# Nanobody design against a MaoC-like domain-containing protein

The target is a MaoC-like domain-containing protein from Actinomycetota.

Target sequence: MTAQVAYADVEPGTELPSRSFPVDRARLVRYAGASGDFNPIHWNERFAKDVGLPDVIAHGMFTMAEAARVVTDWTGDPGALVEYGVRFTKPVVVPDDEEGAVIEVAAKVAKKLDDEERTVQIDLTVTSAGTKVLGMSRAVVRLA

Starting nanobody, numbered sequentially: EVQLVESGGGLVQAGGSLRLSCVASGITIGDDFTAWYRQPPGNERDWVATIFDSKIKYADSVKGRFTVSRDNAKNTLYLQMNSLEPEDTATYYCWDVSYDIWGQGTLVTVSS

Predicted structure:
């Protein structure tokens, strides 16, 4: 796979295409099965509320993985992603209705790191329902 | 590596007090979800208290006796346990909801 984006074609401030990732309870059930993470806060509404959450929430790792897609779709090559880190700040709350929740992701090139390795830092802004759900969200990618 | 470490457990007489600590490393305990659970001998793990978005919620069985607090500079969650009863005997665990990780636990024994 060849990266879609050339290192020479980006500069600090270059914006990536924004993405919206819908999430419903069914997707969380599928993710629980795939990941092996069956914590009831992700599928049992009564339990989630009993422990003090507003409702069922998405897995932190699910949210992190969905947000990374804004970068990997941009490069066209998941292998271009060299580093990726986030801080979990607030959960994505997923109500049991037709709409569910949406993870909104904006991203931009923050700086060019290494001309020889052709790496750039991408800063991500990740929100759901107007609330930041991941903080300090950064990726390092190797471009063409 | 991401780790939570509980301490402060021990043997205490009924009516006494203990303060438990949960120190995080590899992650930052922030304003998001952290909780205390306890596992009485031979029983399942029970929820004790949660701190979420600066709000604290307690299980009915500990309300008024236990207090959660947090020291962000030390990356530490505390559980102040007052008016302890023999039924509070358990291994106490802290839990980070966002990372879904548990500490190793600290044993509290309350004698009559």
């Amino acid at each position: 796979m060849t990266a879609q984006v050339a290192y020479a074609d980006v500069e600090p401030g270059t914006e990536l295409p924004s993405r919206s990732f819908p999430v419903d309870r069914a997707r969380l059930v599928r993710y629980a099965g795939a990941s092996g993470d069956f914590n009831p806060i992700h599928w049992n509404e009564r339990f989630a509320k009993d422990v003090g959450l507003p409702d069922v929430i998405a897995h932190g790792m699910f949210t992190m993985a969905e947000a990374a897609r804004v970068v990997t779709d941009w490069t066209g090559d998941p292998g271009a992603l060299v580093e990726y880190g986030v801080r979990f700040t607030k959960p994505v709350v997923v109500p049991d209705d037709e709409e569910g929740a949406v993870i909104e992701v904006a991203a931009k090139v923050a700086k060019k790191l290494d001309d020889e390795e052709r790496t750039v830092q991408i800063d991500l802004t990740v929100t759901s329902a107007g609330t930041k759900v991941l903080g300090m969200s950064r990726a390092v990618v190797r471009l063409a | 590596e991401v780790q939570l470490v509980e301490s402060g457990g021990g043997l205490v007489q009924a009516g006494g007090s203990l303060r438990l600590s949960c120190v995080a490393s590899g992650i930052t305990i922030g304003d998001d979800f952290t909780a205390w659970y306890r596992q009485p001998p031979g029983n399942e793990r029970d929820w004790v208290a949660t701190i979420f978005d600066s709000k604290i919620k307690y299980a009915d069985s500990v309300k008024g006796r236990f207090t959660v607090s947090r020291d962000n500079a030390k990356n530490t969650l505390y559980l102040q346990m007052n008016s302890l009863e023999p039924e509070d005997t358990a291994t106490y665990y802290c839990w980070d909801v966002s990372y879904d990780i548990w500490g190793q636990g600290t044993l509290v024994t309350v004698s009559s």

All structures and binding outcomes here are computed rather than measured.

## Step 1

Binder Phe33 to Arg in CDR1 is paired with Tyr99 to Arg in CDR3. The original rings rest against target Leu53 and Phe88, respectively. Computed binding goes down relative to the starting design, which remains the incumbent. No reliable pose emerges, but charged side chains probably suit these hydrophobic partners poorly.

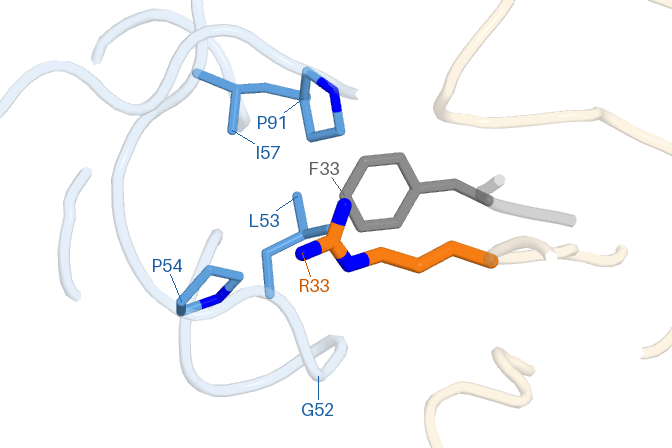
Binder Phe33 to Arg near target Leu53 and Ile57, with the old side chain gray, the new one orange and target residues blue. Throughout, dashed lines are the polar contacts of just the one model drawn; the text counts only contacts that most of the models share.

## Step 2

The binder mutations are Phe33 to Trp, beside target Leu53, and Phe52 to Leu in CDR2, where the ring meets target Pro54 and Pro91. The pair ranks lower. Its placement is uncertain, so contacts cannot show which mutation is responsible.

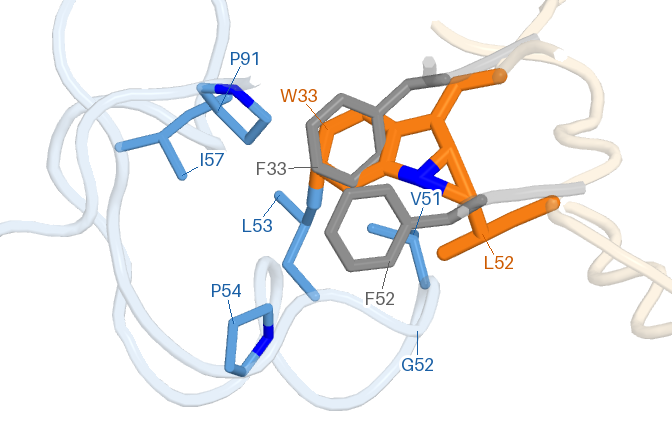
Binder Phe33 to Trp and Phe52 to Leu, with target Leu53, Pro54 and Pro91.

## Step 3

Binder Tyr99 to Glu replaces the ring lying against target Phe88. This mutation is expected to hurt. There is no dependable model of the complex, though a carboxylate is likely a poor substitute for aromatic packing.

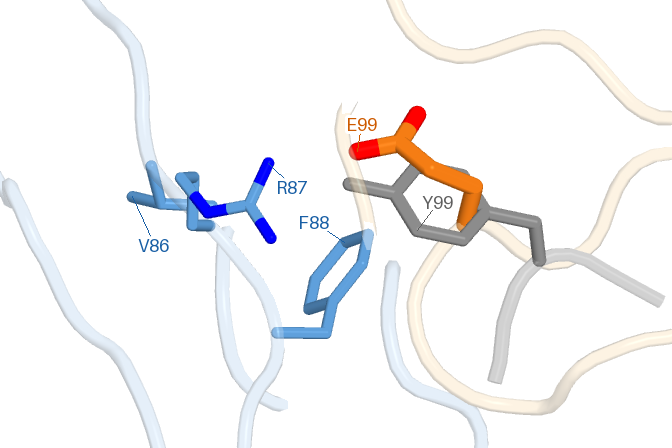
Binder Tyr99 to Glu beside target Val86, Arg87 and Phe88.

## Step 4

Binder Lys57 to Ser in CDR2 accompanies Tyr99 to Phe. The lysine hydrogen-bonds to the backbone of target Lys49, and the tyrosine touches target Phe88. The variant comes out behind in the prediction. With its pose unresolved, the cost could lie in losing the lysine's reach, the tyrosine's hydroxyl or both.

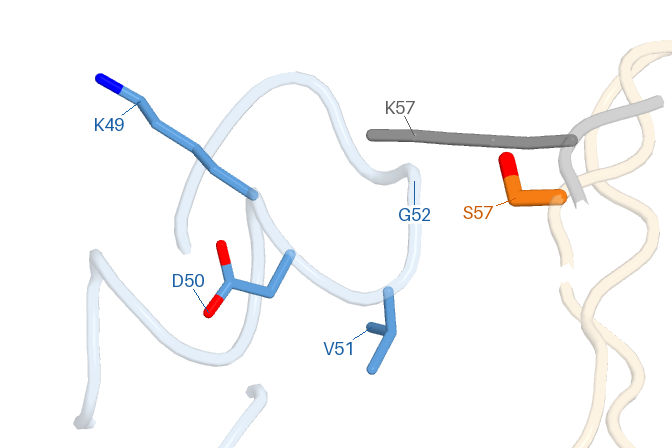
Binder Lys57 to Ser near target Lys49 through Gly52.

## Step 5

Binder Lys57 to Leu replaces the hydrogen-bond donor to target Lys49, while Asp100 to His in CDR3 removes a negative charge near target Asp37. Computed binding goes down. The nanobody cannot be placed reliably, so any relief of charge repulsion cannot be separated from the loss of the lysine.

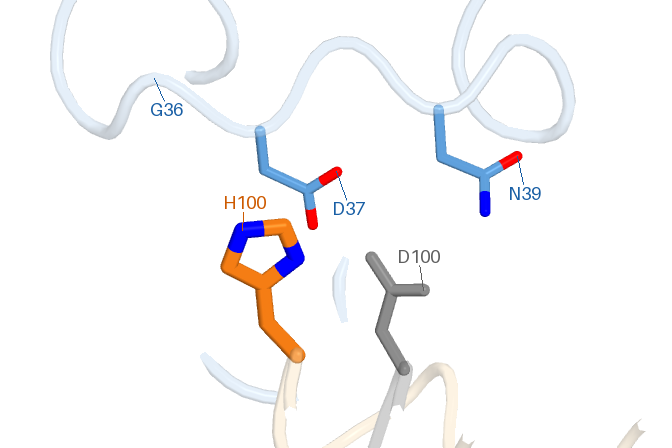
Binder Asp100 to His near target Asp37 and Asn39.

## Step 6

Binder Phe33 to Met and Phe52 to Val replace the rings that meet target Leu53, Pro54 and Pro91. The design ranks below the incumbent. No trustworthy pose is available, but removing both rings may leave too little surface against this patch.

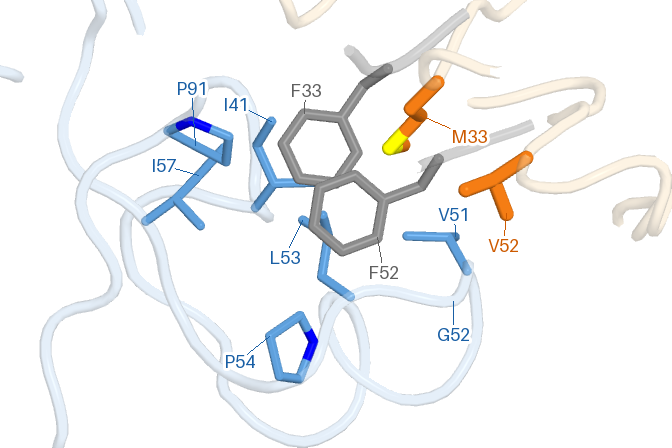
Binder Phe33 to Met and Phe52 to Val, with target Leu53, Pro54 and Pro91.

## Step 7

Binder Tyr99 to Trp changes the ring on target Phe88, and Asp100 to Asn neutralizes the charge near target Asp37. Computed binding goes up, making this the new incumbent.

The tryptophan keeps target Phe88 and also reaches Met61 and Met64, while the asparagine settles against target Asp37. Elsewhere, binder Asp31 gains a salt bridge to target Arg87. Broader hydrophobic packing and reduced repulsion are both plausible causes, and neither mutation is tested alone.

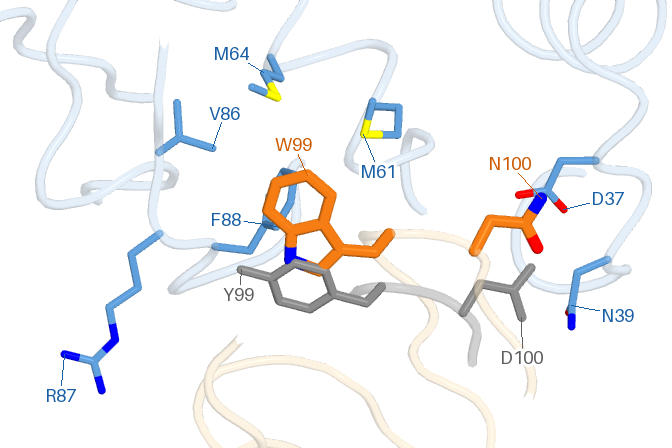
Binder Tyr99 to Trp and Asp100 to Asn, with target Asp37, Met61, Met64 and Phe88.

## Step 8

Binder Asp31 to Asn in CDR1 alters the salt-bridge partner of target Arg87. With it, Phe52 to Lys replaces a ring now touching target Leu53, Pro54 and Pro91. The variant ranks far lower. Its binding geometry is uncertain, but losing an ion pair and bringing a charge to a nonpolar patch could both contribute.

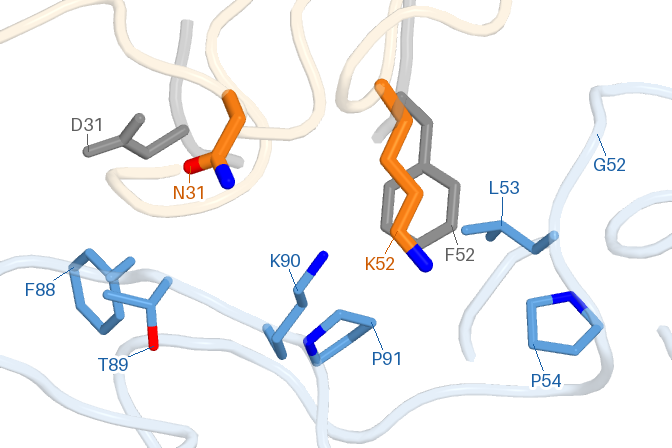
Binder Phe52 to Lys and Asp31 to Asn, overlaid on the earlier design's pose, with target Pro54, Thr89 and Pro91.

## Step 9

Binder Lys57 to His comes with Ser98 to Ile in CDR3. The lysine lies along target Val51 and Gly52, and the serine against target Phe88. Computed binding goes down sharply.

The histidine retains only target Gly52, the isoleucine still meets target Phe88, and binder Trp99 loses target Met64. Bulk at position 98 may displace the neighboring tryptophan, although the histidine could share the blame.

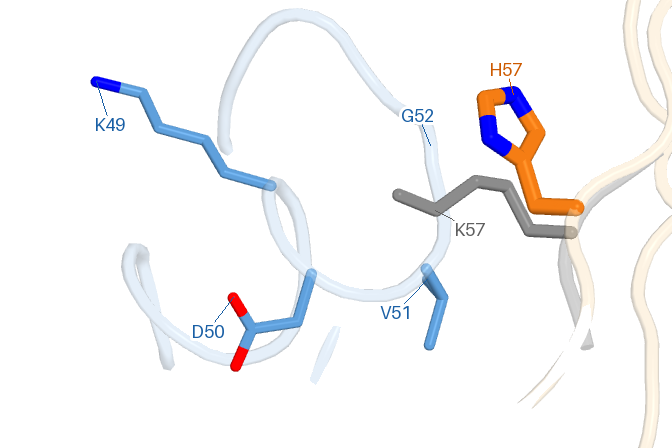
Binder Lys57 to His beside target Val51 and Gly52.

## Step 10

Binder Phe33 to Tyr changes a ring touching target Val51 and Leu53, and Phe52 to Leu changes one touching target Leu53, Pro54 and Pro91. The prediction is essentially level, and the incumbent stays.

The tyrosine keeps target Leu53, while the leucine only grazes target Gly52, Leu53 and Pro91. These thinner contacts do not explain the tie. Step 2 also carries the leucine, which hints that tryptophan at 33 is the liability there, though the backgrounds differ.

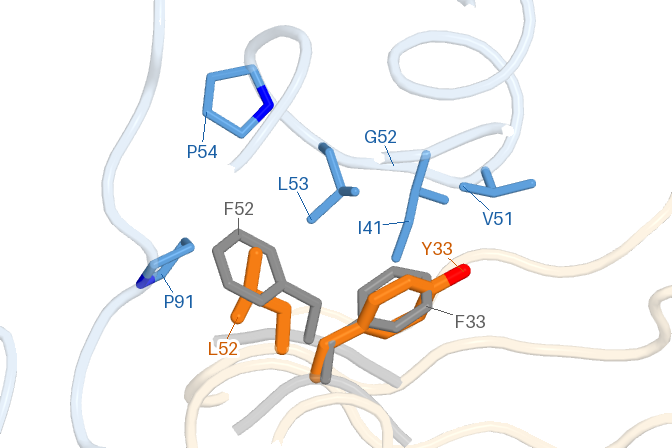
Binder Phe33 to Tyr and Phe52 to Leu, with target Val51, Leu53 and Pro91.

## Step 11

Binder Asp32 to Tyr replaces a CDR1 acid that sits against target Phe88. The mutation is expected to help and is carried forward. The new ring lies along target Thr89, Lys90 and Pro91, probably offering this loop a broader, less polar surface.

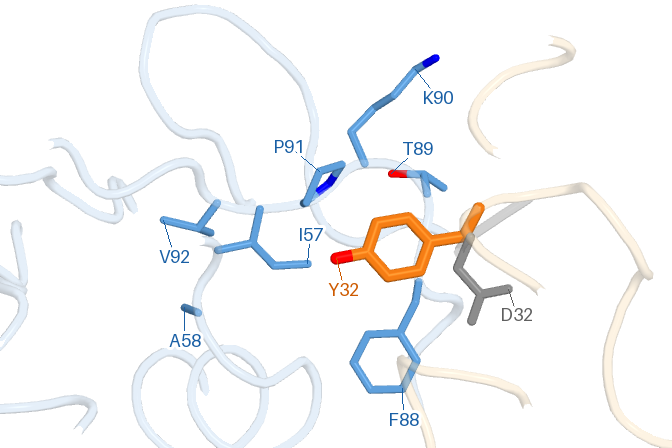
Binder Asp32 to Tyr beside target Phe88 through Pro91.

## Step 12

Binder Val97 to Gly and Ser98 to Gly remove CDR3 side chains that touch target Ile41 and Phe88, respectively. The design comes out far ahead in the prediction and becomes the incumbent.

Both glycines skim target Gly60, and the second also brushes target Met61 and Phe88. Binder Phe33 gains target Ile41 and binder Trp99 gains target Val86, while binder Lys57 loses its hydrogen bond to the target Lys49 backbone and its packing against target Asp50. A slimmer, more flexible loop may let nearby rings seat better, but neither glycine can be credited alone.

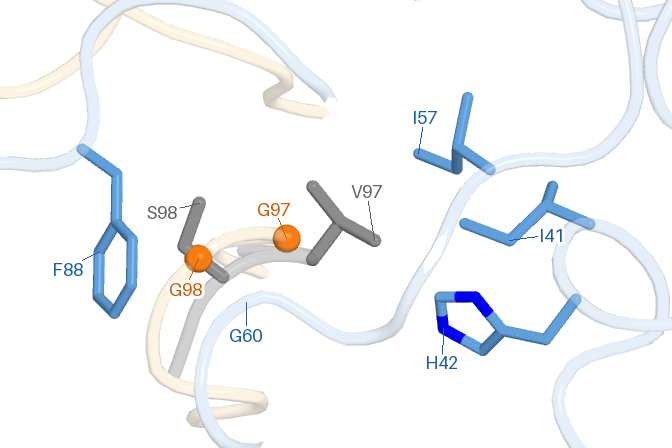
Binder Val97 to Gly and Ser98 to Gly, with target Ile41, Gly60 and Phe88.

## Step 13

Binder Asp31 to Glu lengthens an acid that now only brushes target Thr89. Computed binding is about unchanged, so the aspartate stays. The glutamate forms a salt bridge with target Arg87, but binder Lys57 loses a hydrogen bond to the backbone of target Asp50. The two effects may cancel.

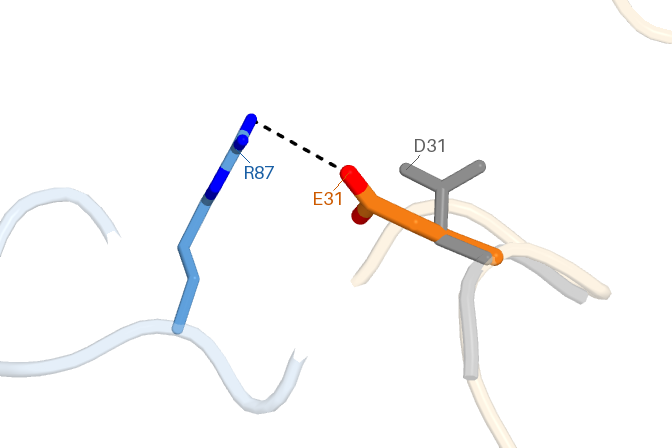
Binder Asp31 to Glu with target Arg87.

## Step 14

Binder Tyr32 to Gln replaces the ring spanning target Phe88 through Pro91. This variant ranks lower. The glutamine keeps target Phe88 and Pro91 but loses Thr89 and Lys90. Reduced coverage of the loop apparently outweighs a regained salt bridge between binder Asp31 and target Arg87.

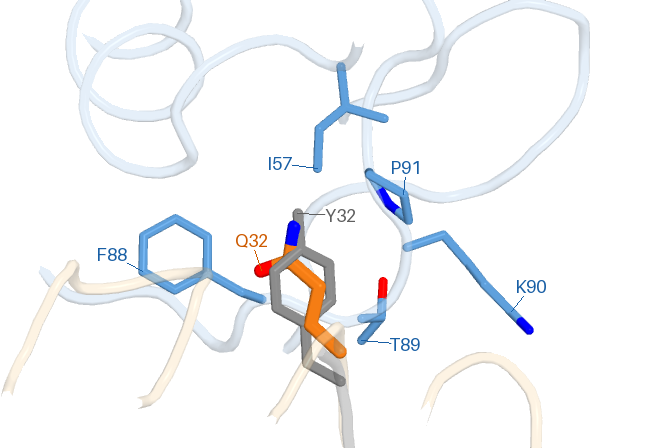
Binder Tyr32 to Gln beside target Phe88 through Pro91.

## Step 15

Binder Tyr32 to Leu is combined with Gly97 to Thr. The tyrosine covers target Phe88 through Pro91, and the glycine lightly touches target Gly60. The pair falls far behind in the prediction.

The leucine misses target Thr89, and the threonine makes only glancing contact with target Ile41, His42 and Gly60. Binder Lys57 also loses its bond to the target Asp50 backbone. Both the missing ring and the added bulk in CDR3 may matter.

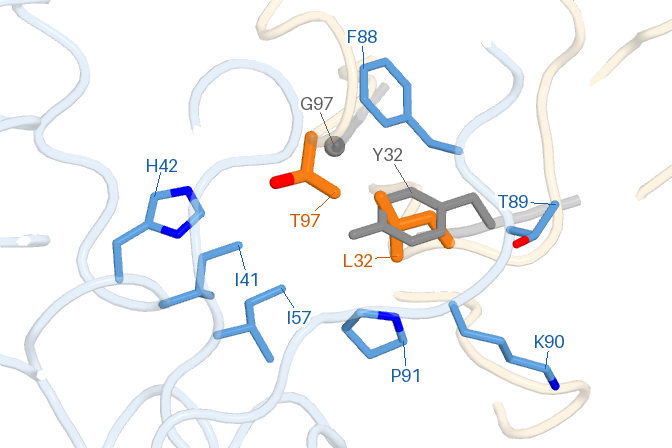
Binder Tyr32 to Leu and Gly97 to Thr, with target Ile41, His42 and Phe88 through Pro91.

## Step 16

Binder Phe33 to Leu shrinks the side chain resting on target Ile41 and Leu53. Computed binding goes up, and the mutation joins the incumbent. The leucine makes only light contact with target Ile41, Leu53 and Ile57. Contacts alone do not explain the gain, though a smaller hydrophobic group may fit with less strain.

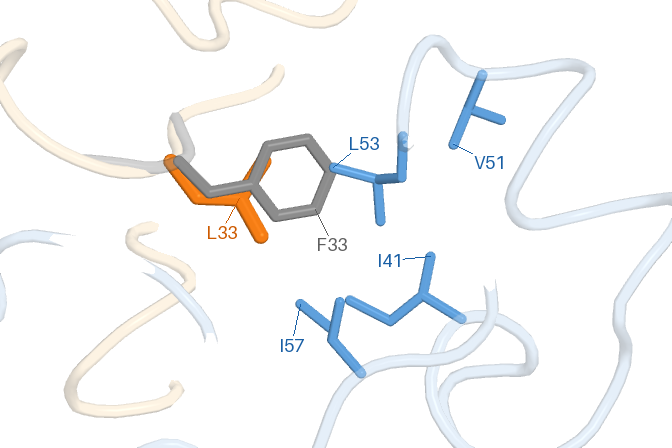
Binder Phe33 to Leu among target Ile41, Leu53 and Ile57.

## Step 17

Binder Tyr32 to Phe accompanies Gly98 to Gln. The tyrosine lies along target Phe88 through Pro91, while the glycine grazes target Gly60, Met61 and Phe88. Together they are expected to hurt. The phenylalanine preserves the loop contacts and the glutamine presses against target Phe88, suggesting that bulk at 98 is the likelier cost.

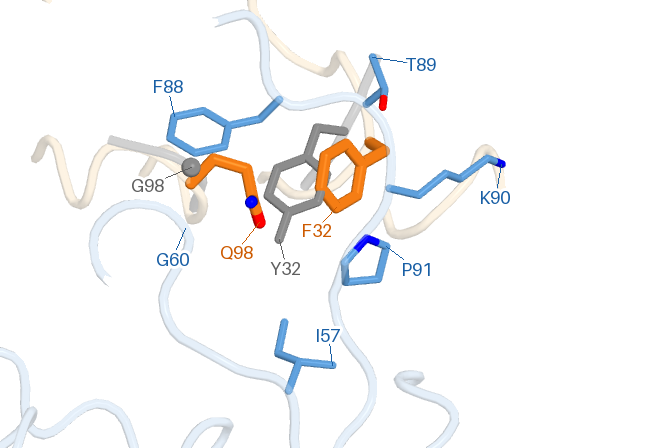
Binder Tyr32 to Phe and Gly98 to Gln, with target Gly60 and Phe88 through Pro91.

## Step 18

Binder Tyr32 to Phe, on its own, removes the hydroxyl from the ring covering target Phe88 through Pro91. It ranks about level with the incumbent, which is retained. The same contacts persist, so the ring seems to matter more than its hydroxyl. This also points to the glutamine as the cause of the drop in step 17.

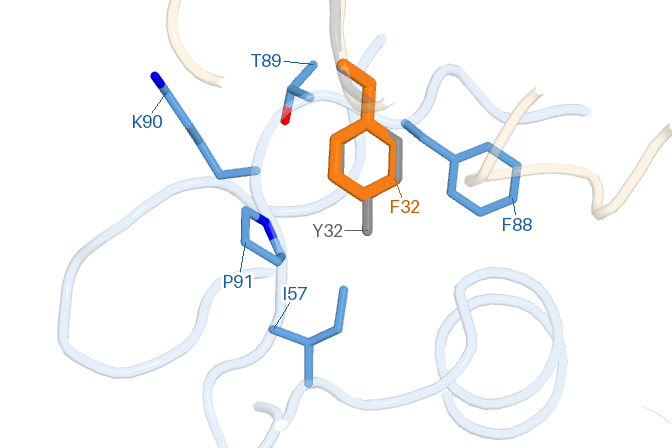
Binder Tyr32 to Phe beside target Phe88 through Pro91.

## Overall best design

The step 16 design ranks far higher than the start and has a confidently predicted interface. It carries Asp32 to Tyr, Phe33 to Leu, Val97 to Gly, Ser98 to Gly, Tyr99 to Trp and Asp100 to Asn.

Final sequence: EVQLVESGGGLVQAGGSLRLSCVASGITIGDYLTAWYRQPPGNERDWVATIFDSKIKYADSVKGRFTVSRDNAKNTLYLQMNSLEPEDTATYYCWDGGWNIWGQGTLVTVSS

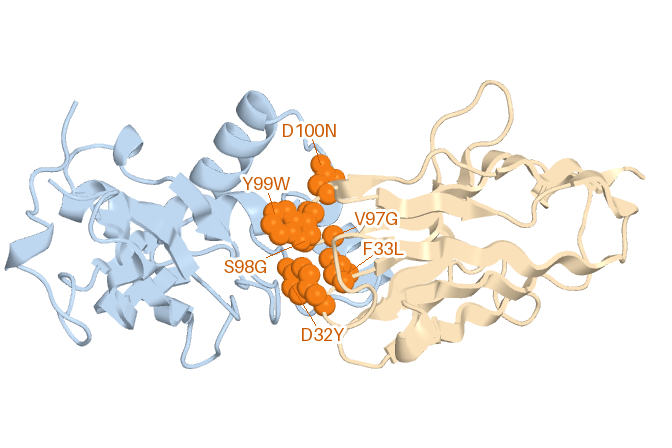
The whole final complex, with the target pale blue, the binder pale orange and side chains that differ from the start as orange spheres.

## What the predictions favor

The predictions favor aromatic side chains on two target surfaces: Tyr or Phe at binder position 32 along the target's Phe88 to Pro91 loop, and Trp at 99 against target Met61, Met64, Val86 and Phe88. They also favor glycines at binder 97 and 98, leucine at 33, and neutral Asn at 100, which hydrogen-bonds to target Asp37. The gains at 97 and 98, and at 99 and 100, are seen only as pairs.

Unchanged binder residues complete the modelled interface. Phe52 covers target Leu53, Pro54 and Pro91, Trp47 meets target Phe47 and Val51, and Trp95 rests on target Ile41. Binder Asp53 forms a salt bridge with target Lys90, while binder Tyr37, Thr50 and Lys57 hydrogen-bond to target Asn39 and the Val51 and Asp50 backbones, respectively.

In the binder, the predictions argue against charge at 99, bulk at 98 and loss of the ring at 32. Paired mutations also suggest caution with charge at 33 or 52, a side chain at 97 and replacement of Lys57. Adding a salt bridge to target Arg87 is not by itself enough to raise computed binding.